Biochemist: What is the target, and where does the binder sit?

Structural biologist: It is a putative bacterial gamma-glutamylcyclotransferase. An antibody Fv sits across a patch of helices and the neighboring strands and loops. Structures and outcomes here are all computed, and no experiment supports them.

Biochemist: The target sequence is: MELLFVYGTLREPAIQKKIFGRIIPGSPGVLHGYKISSKEFTDGIYPVIFPQEMDIVKGMVLEVTSSELSNCDEYEGDGYTRFKVTLESGKTAWVYTDVAFG

The starting Fv, numbered sequentially along each chain rather than by an antibody scheme, is: VH: QVQLVQSGAELKKPGASVKLSCKASGYTLRRNGFSWVKQATGQGLEWIGEIIPFAGRIYYNEKFKGRATLTADKSTSTAYMELRSLRSEDSAVYFCARQGQYFALGIWGTGTTVTVSS VL: DIQMTQSPSSLSASVGDRVTITCKASDHIYKFLAWYQQKPGQAPRLLISGASILFTGVPSRFSGSGTGKDYTLTISSLQPEDFATYYCQQGYSDTSTFGGGTKVEIK

Predicted starting complex, target first:
Amino acid sequence: MELLFVYGTLREPAIQKKIFGRIIPGSPGVLHGYKISSKEFTDGIYPVIFPQEMDIVKGMVLEVTSSELSNCDEYEGDGYTRFKVTLESGKTAWVYTDVAFG
Amino acid sequence: QVQLVQSGAELKKPGASVKLSCKASGYTLRRNGFSWVKQATGQGLEWIGEIIPFAGRIYYNEKFKGRATLTADKSTSTAYMELRSLRSEDSAVYFCARQGQYFALGIWGTGTTVTVSS
Amino acid sequence: DIQMTQSPSSLSASVGDRVTITCKASDHIYKFLAWYQQKPGQAPRLLISGASILFTGVPSRFSGSGTGKDYTLTISSLQPEDFATYYCQQGYSDTSTFGGGTKVEIK
Repeated sequence: MELLFVYGTLREPAIQKKIFGRIIPGSPGVLHGYKISSKEFTDGIYPVIFPQEMDIVKGMVLEVTSSELSNCDEYEGDGYTRFKVTLESGKTAWVYTDVAFG
Repeated sequence: QVQLVQSGAELKKPGASVKLSCKASGYTLRRNGFSWVKQATGQGLEWIGEIIPFAGRIYYNEKFKGRATLTADKSTSTAYMELRSLRSEDSAVYFCARQGQYFALGIWGTGTTVTVSS
Repeated sequence: DIQMTQSPSSLSASVGDRVTITCKASDHIYKFLAWYQQKPGQAPRLLISGASILFTGVPSRFSGSGTGKDYTLTISSLQPEDFATYYCQQGYSDTSTFGGGTKVEIK
């Protein structure tokens, strides 16, 4: 099982059902040192995070399988990449952001 | 510069089948599913179904379930829709579209005209 | 299936008018609501996703709002190029549905 910190559409039960085949009752999470913003992509405007020492991002922590994490990679597409972060709780989780920051 | 290239117009008789293709080309930020949408002349949009190849999921409008079959070739980024037992009311333009955020349809093909006439 | 009731079915307006189109869902769709523009002979064009998120390249005179079952598309100052038919779509349930459409004609 992997931990995934989500701050965008992967929090939505309808998205989770289509991507994972199940709804994952995540827990609250906080990521320090990042700021949430928006970036224009060719298919829409999506949330991204970027380093900002004085800011935080609030989101959800999902416990996902390796297979489910692979589905997230496909869902997020080529414009996003994932990397590991330490959350306020002390837990290590994956997070997606703009490929330029990953 | 993402494009959906749809197969050419089809003229069919009642009772026949048709298989339409939709190839995604160019750069894409998301590897989401394909949706198929019907529009008869002078009519609104009717959702047929969607396929999410990487998740192995296919969803159908109940009206088309049993007659429509959605498939995809992930290696060529091509989606297919087969519609069997054609009727005159199946005459329409058939669009494919790529899903984006909130499963909204951000990129559309130009449509394939299917004419079913006796 | 979640039914989408779109109103009005048609309207006429002058350049510069504020135009409002509504969609009502038969059940909660939690902002999984998109708005499309379609001109004769063309494929639909996405305007708004997630009830209020403007799609890339769409003019800022278009805006969306709503929650629960009730959603609104607004054109703040109608332009001649806005003559088209507009559709809403819910993407919440396993079976997506479109509204019946609203034809906007420029006087």

The first candidate is heavy Y59W, in CDR-H2, where Tyr59 rests against the target's Lys18. Is that bad news for binding?

Structural biologist: Neither good nor bad, by prediction, so the starting design remains the incumbent. Trp59 also rests on Lys18, and either ring probably suits the lysine's hydrocarbon stem.

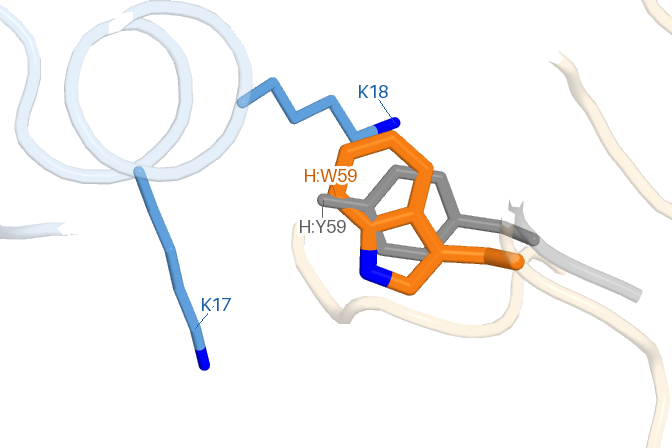
Heavy Y59W near target Lys17 and Lys18, with the old side chain gray, the new one orange and target residues blue. The close-ups each come from a single predicted structure, whose polar contacts are dashed; the text counts only contacts that most of the models share.

Biochemist: Next come heavy F103L and light Y30D. Phe103, in CDR-H3, lies against target Ile15 and Lys18, while Tyr30 has no lasting contact. Is the Fv likely to get stickier?

Structural biologist: Yes, it is predicted to be stickier, and both mutations are kept. Leu103 touches the same residues, and Asp30 makes no lasting contact either. Leucine may fit that helix better, or the added negative charge may help indirectly; the contacts don't settle it.

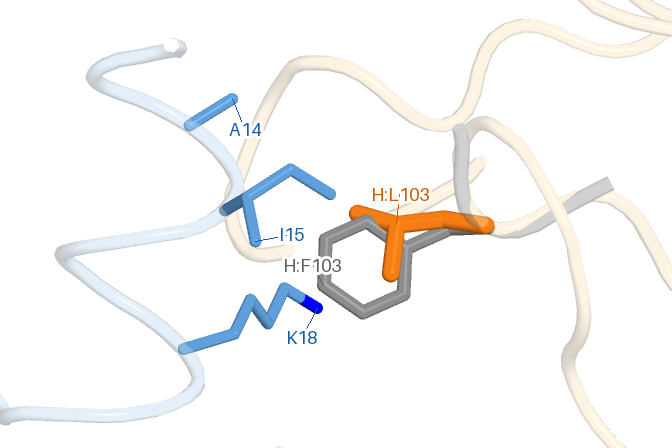
Heavy F103L beside target Ala14, Ile15 and Lys18.

Biochemist: Take heavy R31Y with light F32L. Arg31 shares a backbone hydrogen bond with target Glu74, and Phe32 covers target Glu12, Ala14 and Ile15. Is this a better binder than the incumbent?

Structural biologist: No, a poorer one in the prediction. Tyr31 only grazes Glu74, and Leu32 misses Glu12. Heavy Gln101 also loses its hydrogen bonds to target Ile45 and Tyr46, though heavy Tyr102 now meets Tyr46. Removing a positive charge near an acidic surface could hurt, as could shrinking Phe32.

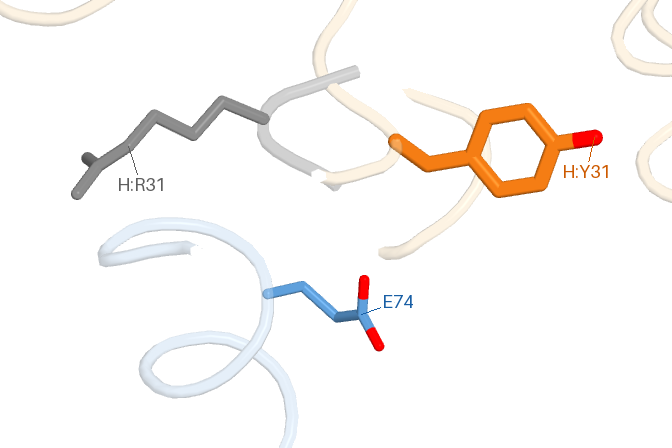
Heavy R31Y near target Glu74, with the old binder laid onto the new pose.

Biochemist: In CDR-L1, light Lys31 forms a salt bridge with target Glu12, beside that same Phe32. Can light K31R with F32W be regarded as beneficial?

Structural biologist: No, the pair is predicted to be detrimental. No reliable pose emerges, so the new contacts are unknown. Arginine preserves the charge, which makes crowding by tryptophan a plausible but unproven cause.

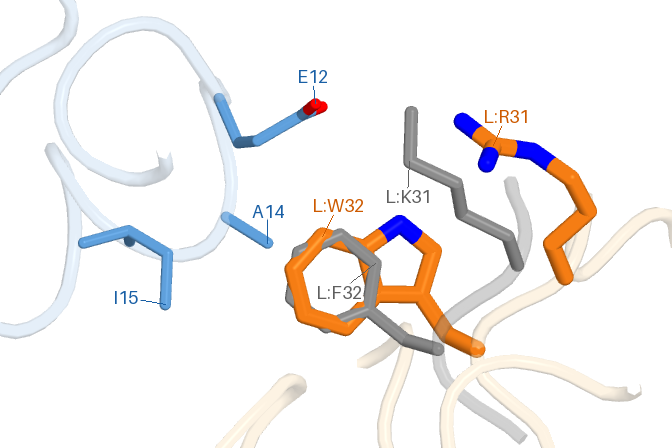
Light F32W and K31R near target Glu12, Ala14 and Ile15.

Biochemist: Heavy Y59W returns, with light I53V. Tyr59 touches target Lys18, and Ile53 touches target Ile45. Is binding up, down or flat?

Structural biologist: Flat, as modelled, and the incumbent stays. Trp59 again meets Lys18, while the shorter Val53 no longer holds on to Ile45. That contact seems dispensable.

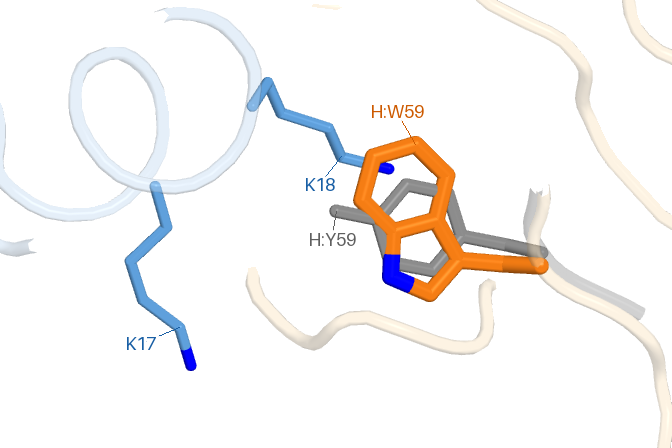
Heavy Y59W beside target Lys17 and Lys18.

Biochemist: Heavy Ile52 presses on target Lys18, and heavy Tyr102 brushes target Thr9 and Glu12. How do I52L and Y102F together change affinity?

Structural biologist: They are predicted to lower it, and the complex has no dependable pose. Isoleucine's particular shape may matter beside Lys18, but Phe102 could equally be responsible.

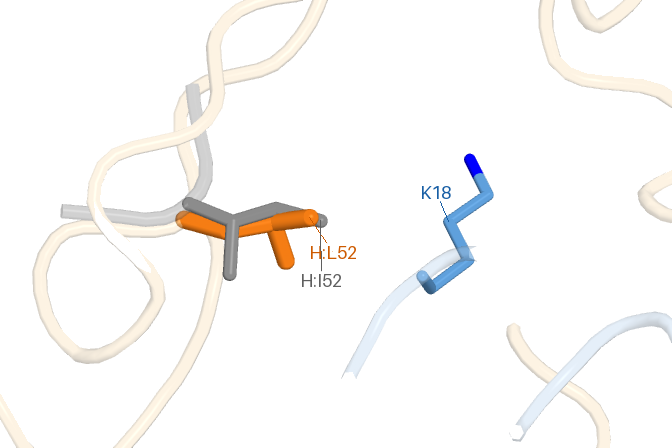
Heavy I52L beside target Lys18.

Biochemist: In CDR-L2, light Leu54 skims target Ile45, and light Phe55 lies on target Asp43 and Gly44. Are L54P and F55M bad news?

Structural biologist: Neither good nor bad for predicted binding, so they aren't adopted. Pro54 has no lasting contact, and Met55 only skims Asp43 and Gly44. This edge of the interface apparently contributes little through those side chains.

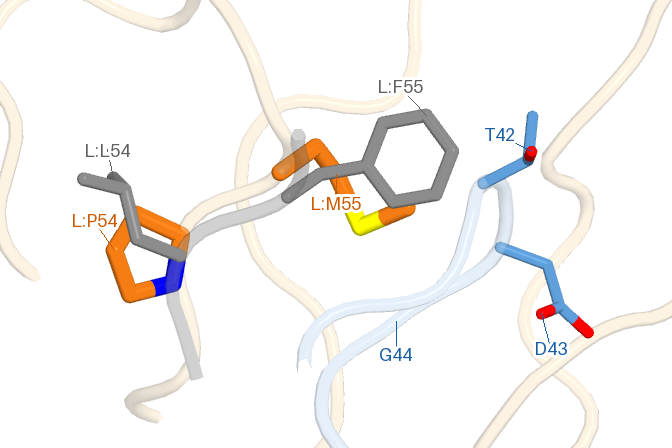
Light F55M and L54P near target Thr42, Asp43 and Gly44.

Biochemist: Heavy Phe54 nestles among target Ile19, Asn71, Glu74 and Tyr75. Is F54I alone likely to make the Fv stickier?

Structural biologist: No, it is predicted to be far less sticky, with no trustworthy pose. Isoleucine is hydrophobic too, so the likely requirement is a broad, flat ring that can span the gap between these helices.

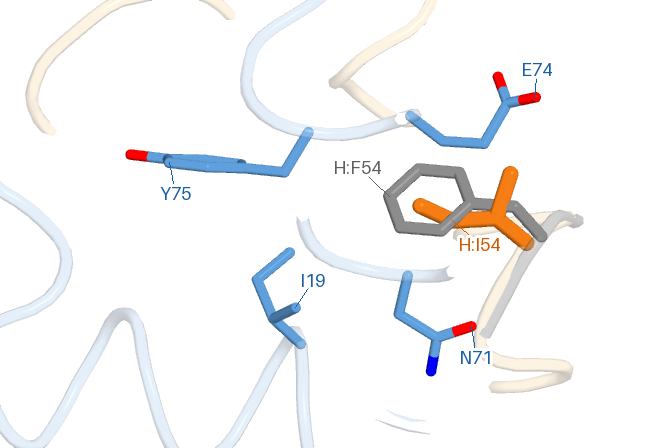
Heavy F54I among target Ile19, Asn71, Glu74 and Tyr75.

Biochemist: Consider heavy G33L and Q101Y. Gly33 has no lasting contact. Gln101 hydrogen-bonds to the backbone of target Ile45, and both touches target Tyr46 and bonds to it through its own backbone. Does this candidate beat the incumbent?

Structural biologist: Yes, it is the better binder by prediction, and both mutations carry forward. Tyr101 lies against target Thr9, Tyr46 and Pro47, while Leu33 makes no lasting contact. Heavy Ile107 picks up target Asp43, and heavy Tyr59 leaves Lys18. The ring's wider packing may explain the gain, though Leu33 could be shaping the loops.

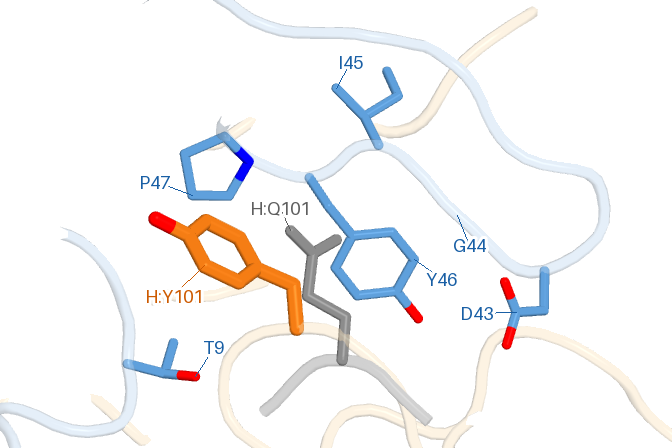
Heavy Q101Y near target Thr9, Asp43, Ile45, Tyr46 and Pro47.

Biochemist: Heavy Tyr102 now touches and hydrogen-bonds to target Glu12, while heavy Gly106 has no stable partner. Are Y102M and G106A beneficial for engaging the target?

Structural biologist: Yes, the prediction says so, and this becomes the incumbent. Met102 hardly reaches Glu12, but Ala106 meets target Asp43 as heavy Ile107 leaves it. Heavy Arg57 adds a bond to the backbone of target Ile19 and contact with Gly21. Heavy Leu29 regains target Phe41, and heavy Tyr101 loses Pro47. Alanine may steady CDR-H3, though its share can't be separated from methionine's.

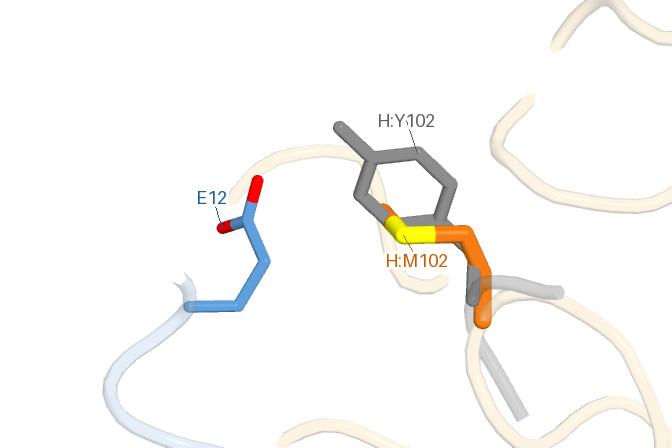
Heavy Y102M beside target Glu12.

Biochemist: What about heavy L29I with light T95S? Leu29 has that Phe41 contact, and Thr95 has no regular partner. Up, down or flat?

Structural biologist: Predicted binding is flat, so the incumbent holds. Neither new residue keeps in touch with the target, suggesting that the Phe41 contact matters little.

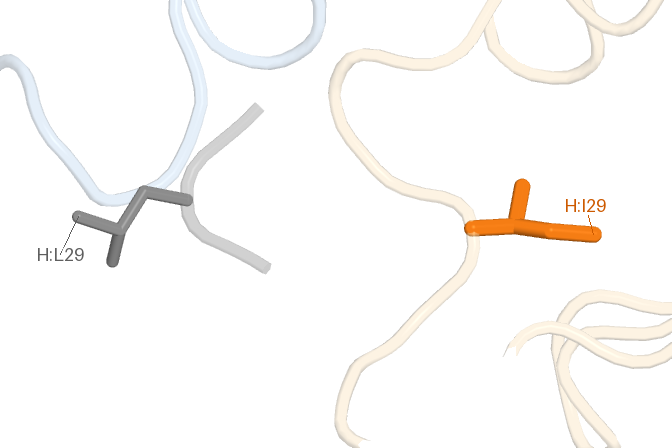
Heavy L29I, with the old binder laid onto the new pose and no target residue close enough to draw.

Biochemist: Now heavy I52Y and M102F, where Ile52 sits on target Lys18 and Met102 grazes target Glu12. What happens to affinity?

Structural biologist: It is expected to fall. Tyr52 reaches target Lys18 and Ile19, Phe102 meets Thr9, and heavy Leu33, Tyr59 and Tyr101 gain contacts. However, heavy Arg57 loses its bond to the Ile19 backbone, and Tyr101 loses a backbone bond to target Asp43. The added bulk may displace those bonds. Both changes to Ile52 come with Phe102, so the blame stays unassigned.

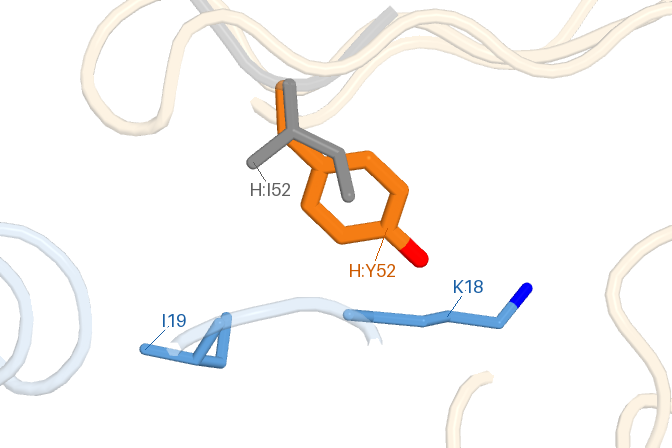
Heavy I52Y beside target Lys18 and Ile19.

Biochemist: Heavy Gln99, at the base of CDR-H3, only just touches target Asp43. Is Q99A bad news?

Structural biologist: No, it is good news for predicted binding, and it is kept. Ala99 touches Asp43 just as lightly, and heavy Leu29 loses target Phe41, so the contacts don't explain the gain. Perhaps a smaller side chain lets the loop settle.

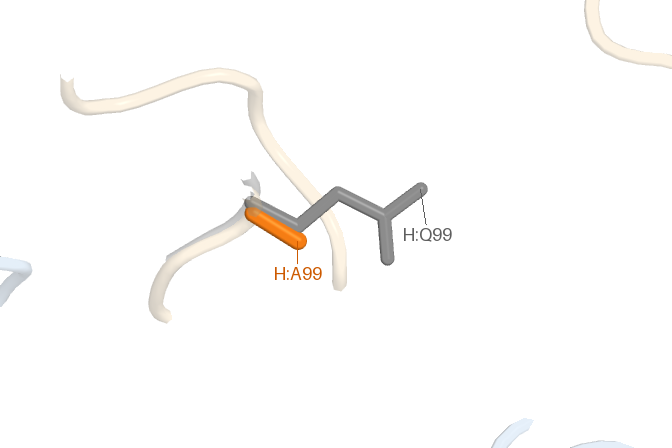
Heavy Q99A, with no target residue close enough to draw.

Biochemist: Take heavy R30D and Y101S. Arg30 brushes target Gly77. Tyr101 lies on target Thr9 and Tyr46, and its backbone bonds to Asp43 and Tyr46. Is this likely to be stickier?

Structural biologist: No, the model has it less sticky. Asp30 meets Gly77 and bonds to the backbone of target Asp78, but that brings two negative charges close. Ser101 keeps the backbone bonds and the Tyr46 contact, yet loses Thr9. Repulsion, lost packing or both could account for it.

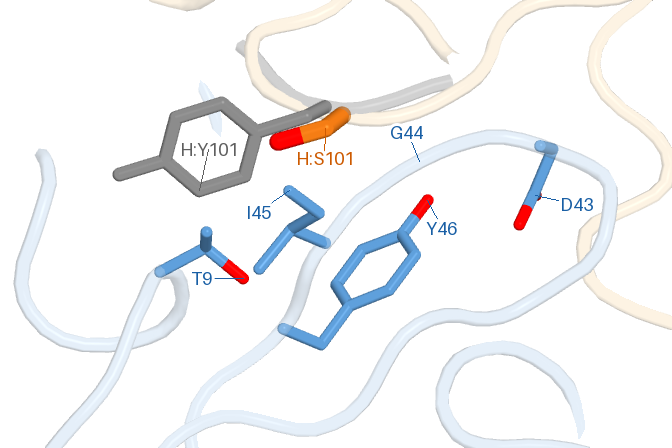
Heavy Y101S near target Thr9, Asp43, Gly44, Ile45 and Tyr46.

Biochemist: Now pair heavy F54I with light F32N. Phe54 still contacts target Ile19, Asn71, Glu74 and Tyr75, and Phe32 still covers Glu12, Ala14 and Ile15. Is this better than the incumbent?

Structural biologist: No, it is predicted to be a far poorer binder. Ile54 keeps only Glu74 and Tyr75, Asn32 just grazes Ala14, and heavy Arg31 loses a salt bridge with target Asp43. Heavy Met102 now rests on target Glu12 and light Asp94 bonds to target Lys18, without making up the difference. F54I does great harm alone in the earlier prediction, so it may explain much of this.

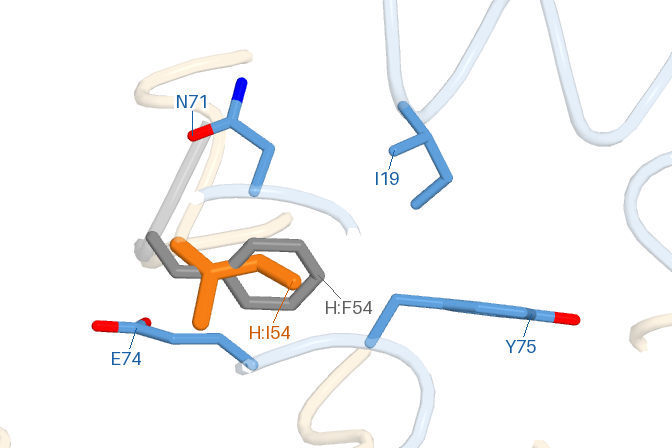
Heavy F54I among target Ile19, Asn71, Glu74 and Tyr75.

Biochemist: Which design is best overall?

Structural biologist: The one carrying heavy G33L, Q99A, Q101Y, Y102M, F103L and G106A, plus light Y30D. It is predicted to bind far better than the start, with a confidently modelled interface.

Its sequence is: VH: QVQLVQSGAELKKPGASVKLSCKASGYTLRRNLFSWVKQATGQGLEWIGEIIPFAGRIYYNEKFKGRATLTADKSTSTAYMELRSLRSEDSAVYFCARAGYMLALAIWGTGTTVTVSS VL: DIQMTQSPSSLSASVGDRVTITCKASDHIDKFLAWYQQKPGQAPRLLISGASILFTGVPSRFSGSGTGKDYTLTISSLQPEDFATYYCQQGYSDTSTFGGGTKVEIK

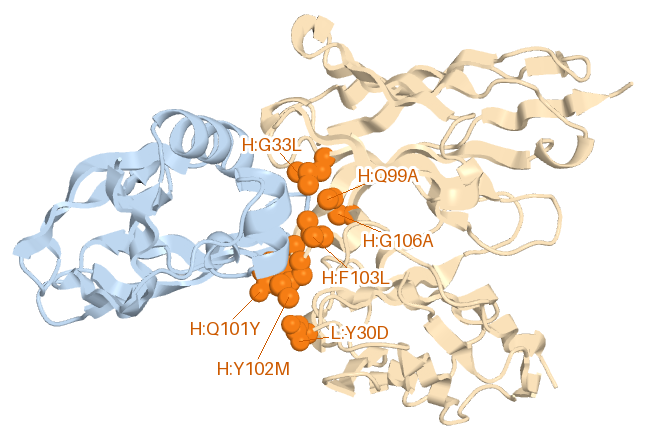
The whole final complex, with the target pale blue, the binder pale orange and side chains that differ from the start as orange spheres.

Biochemist: So what does this target want from a binder?

Structural biologist: Most clearly, the predictions favor an aromatic ring at heavy 54, between target Ile19 and Tyr75. Tyrosine at heavy 101 against Thr9 and Tyr46, leucine at heavy 103 and phenylalanine at light 32 against Ile15 also look suitable, though each is judged only in paired mutations. Alanine is favored at heavy 99 and, less certainly, heavy 106.

The best model also matches charges: heavy Glu50 with target Lys18, light Asp94 with Lys17, and heavy Arg31 with Asp43. Heavy Ile52 sits on Lys18, and heavy Arg57 grips the target backbone from Lys18 to Phe20. Heavy 29 and 59 and light 53 to 55 appear tolerant of the changes tried.

The predictions argue against giving up the heavy Phe54 ring. More tentatively, they disfavor replacing light Phe32, changing heavy Ile52 alongside a phenylalanine at heavy 102, and placing an acidic side chain next to target Asp78.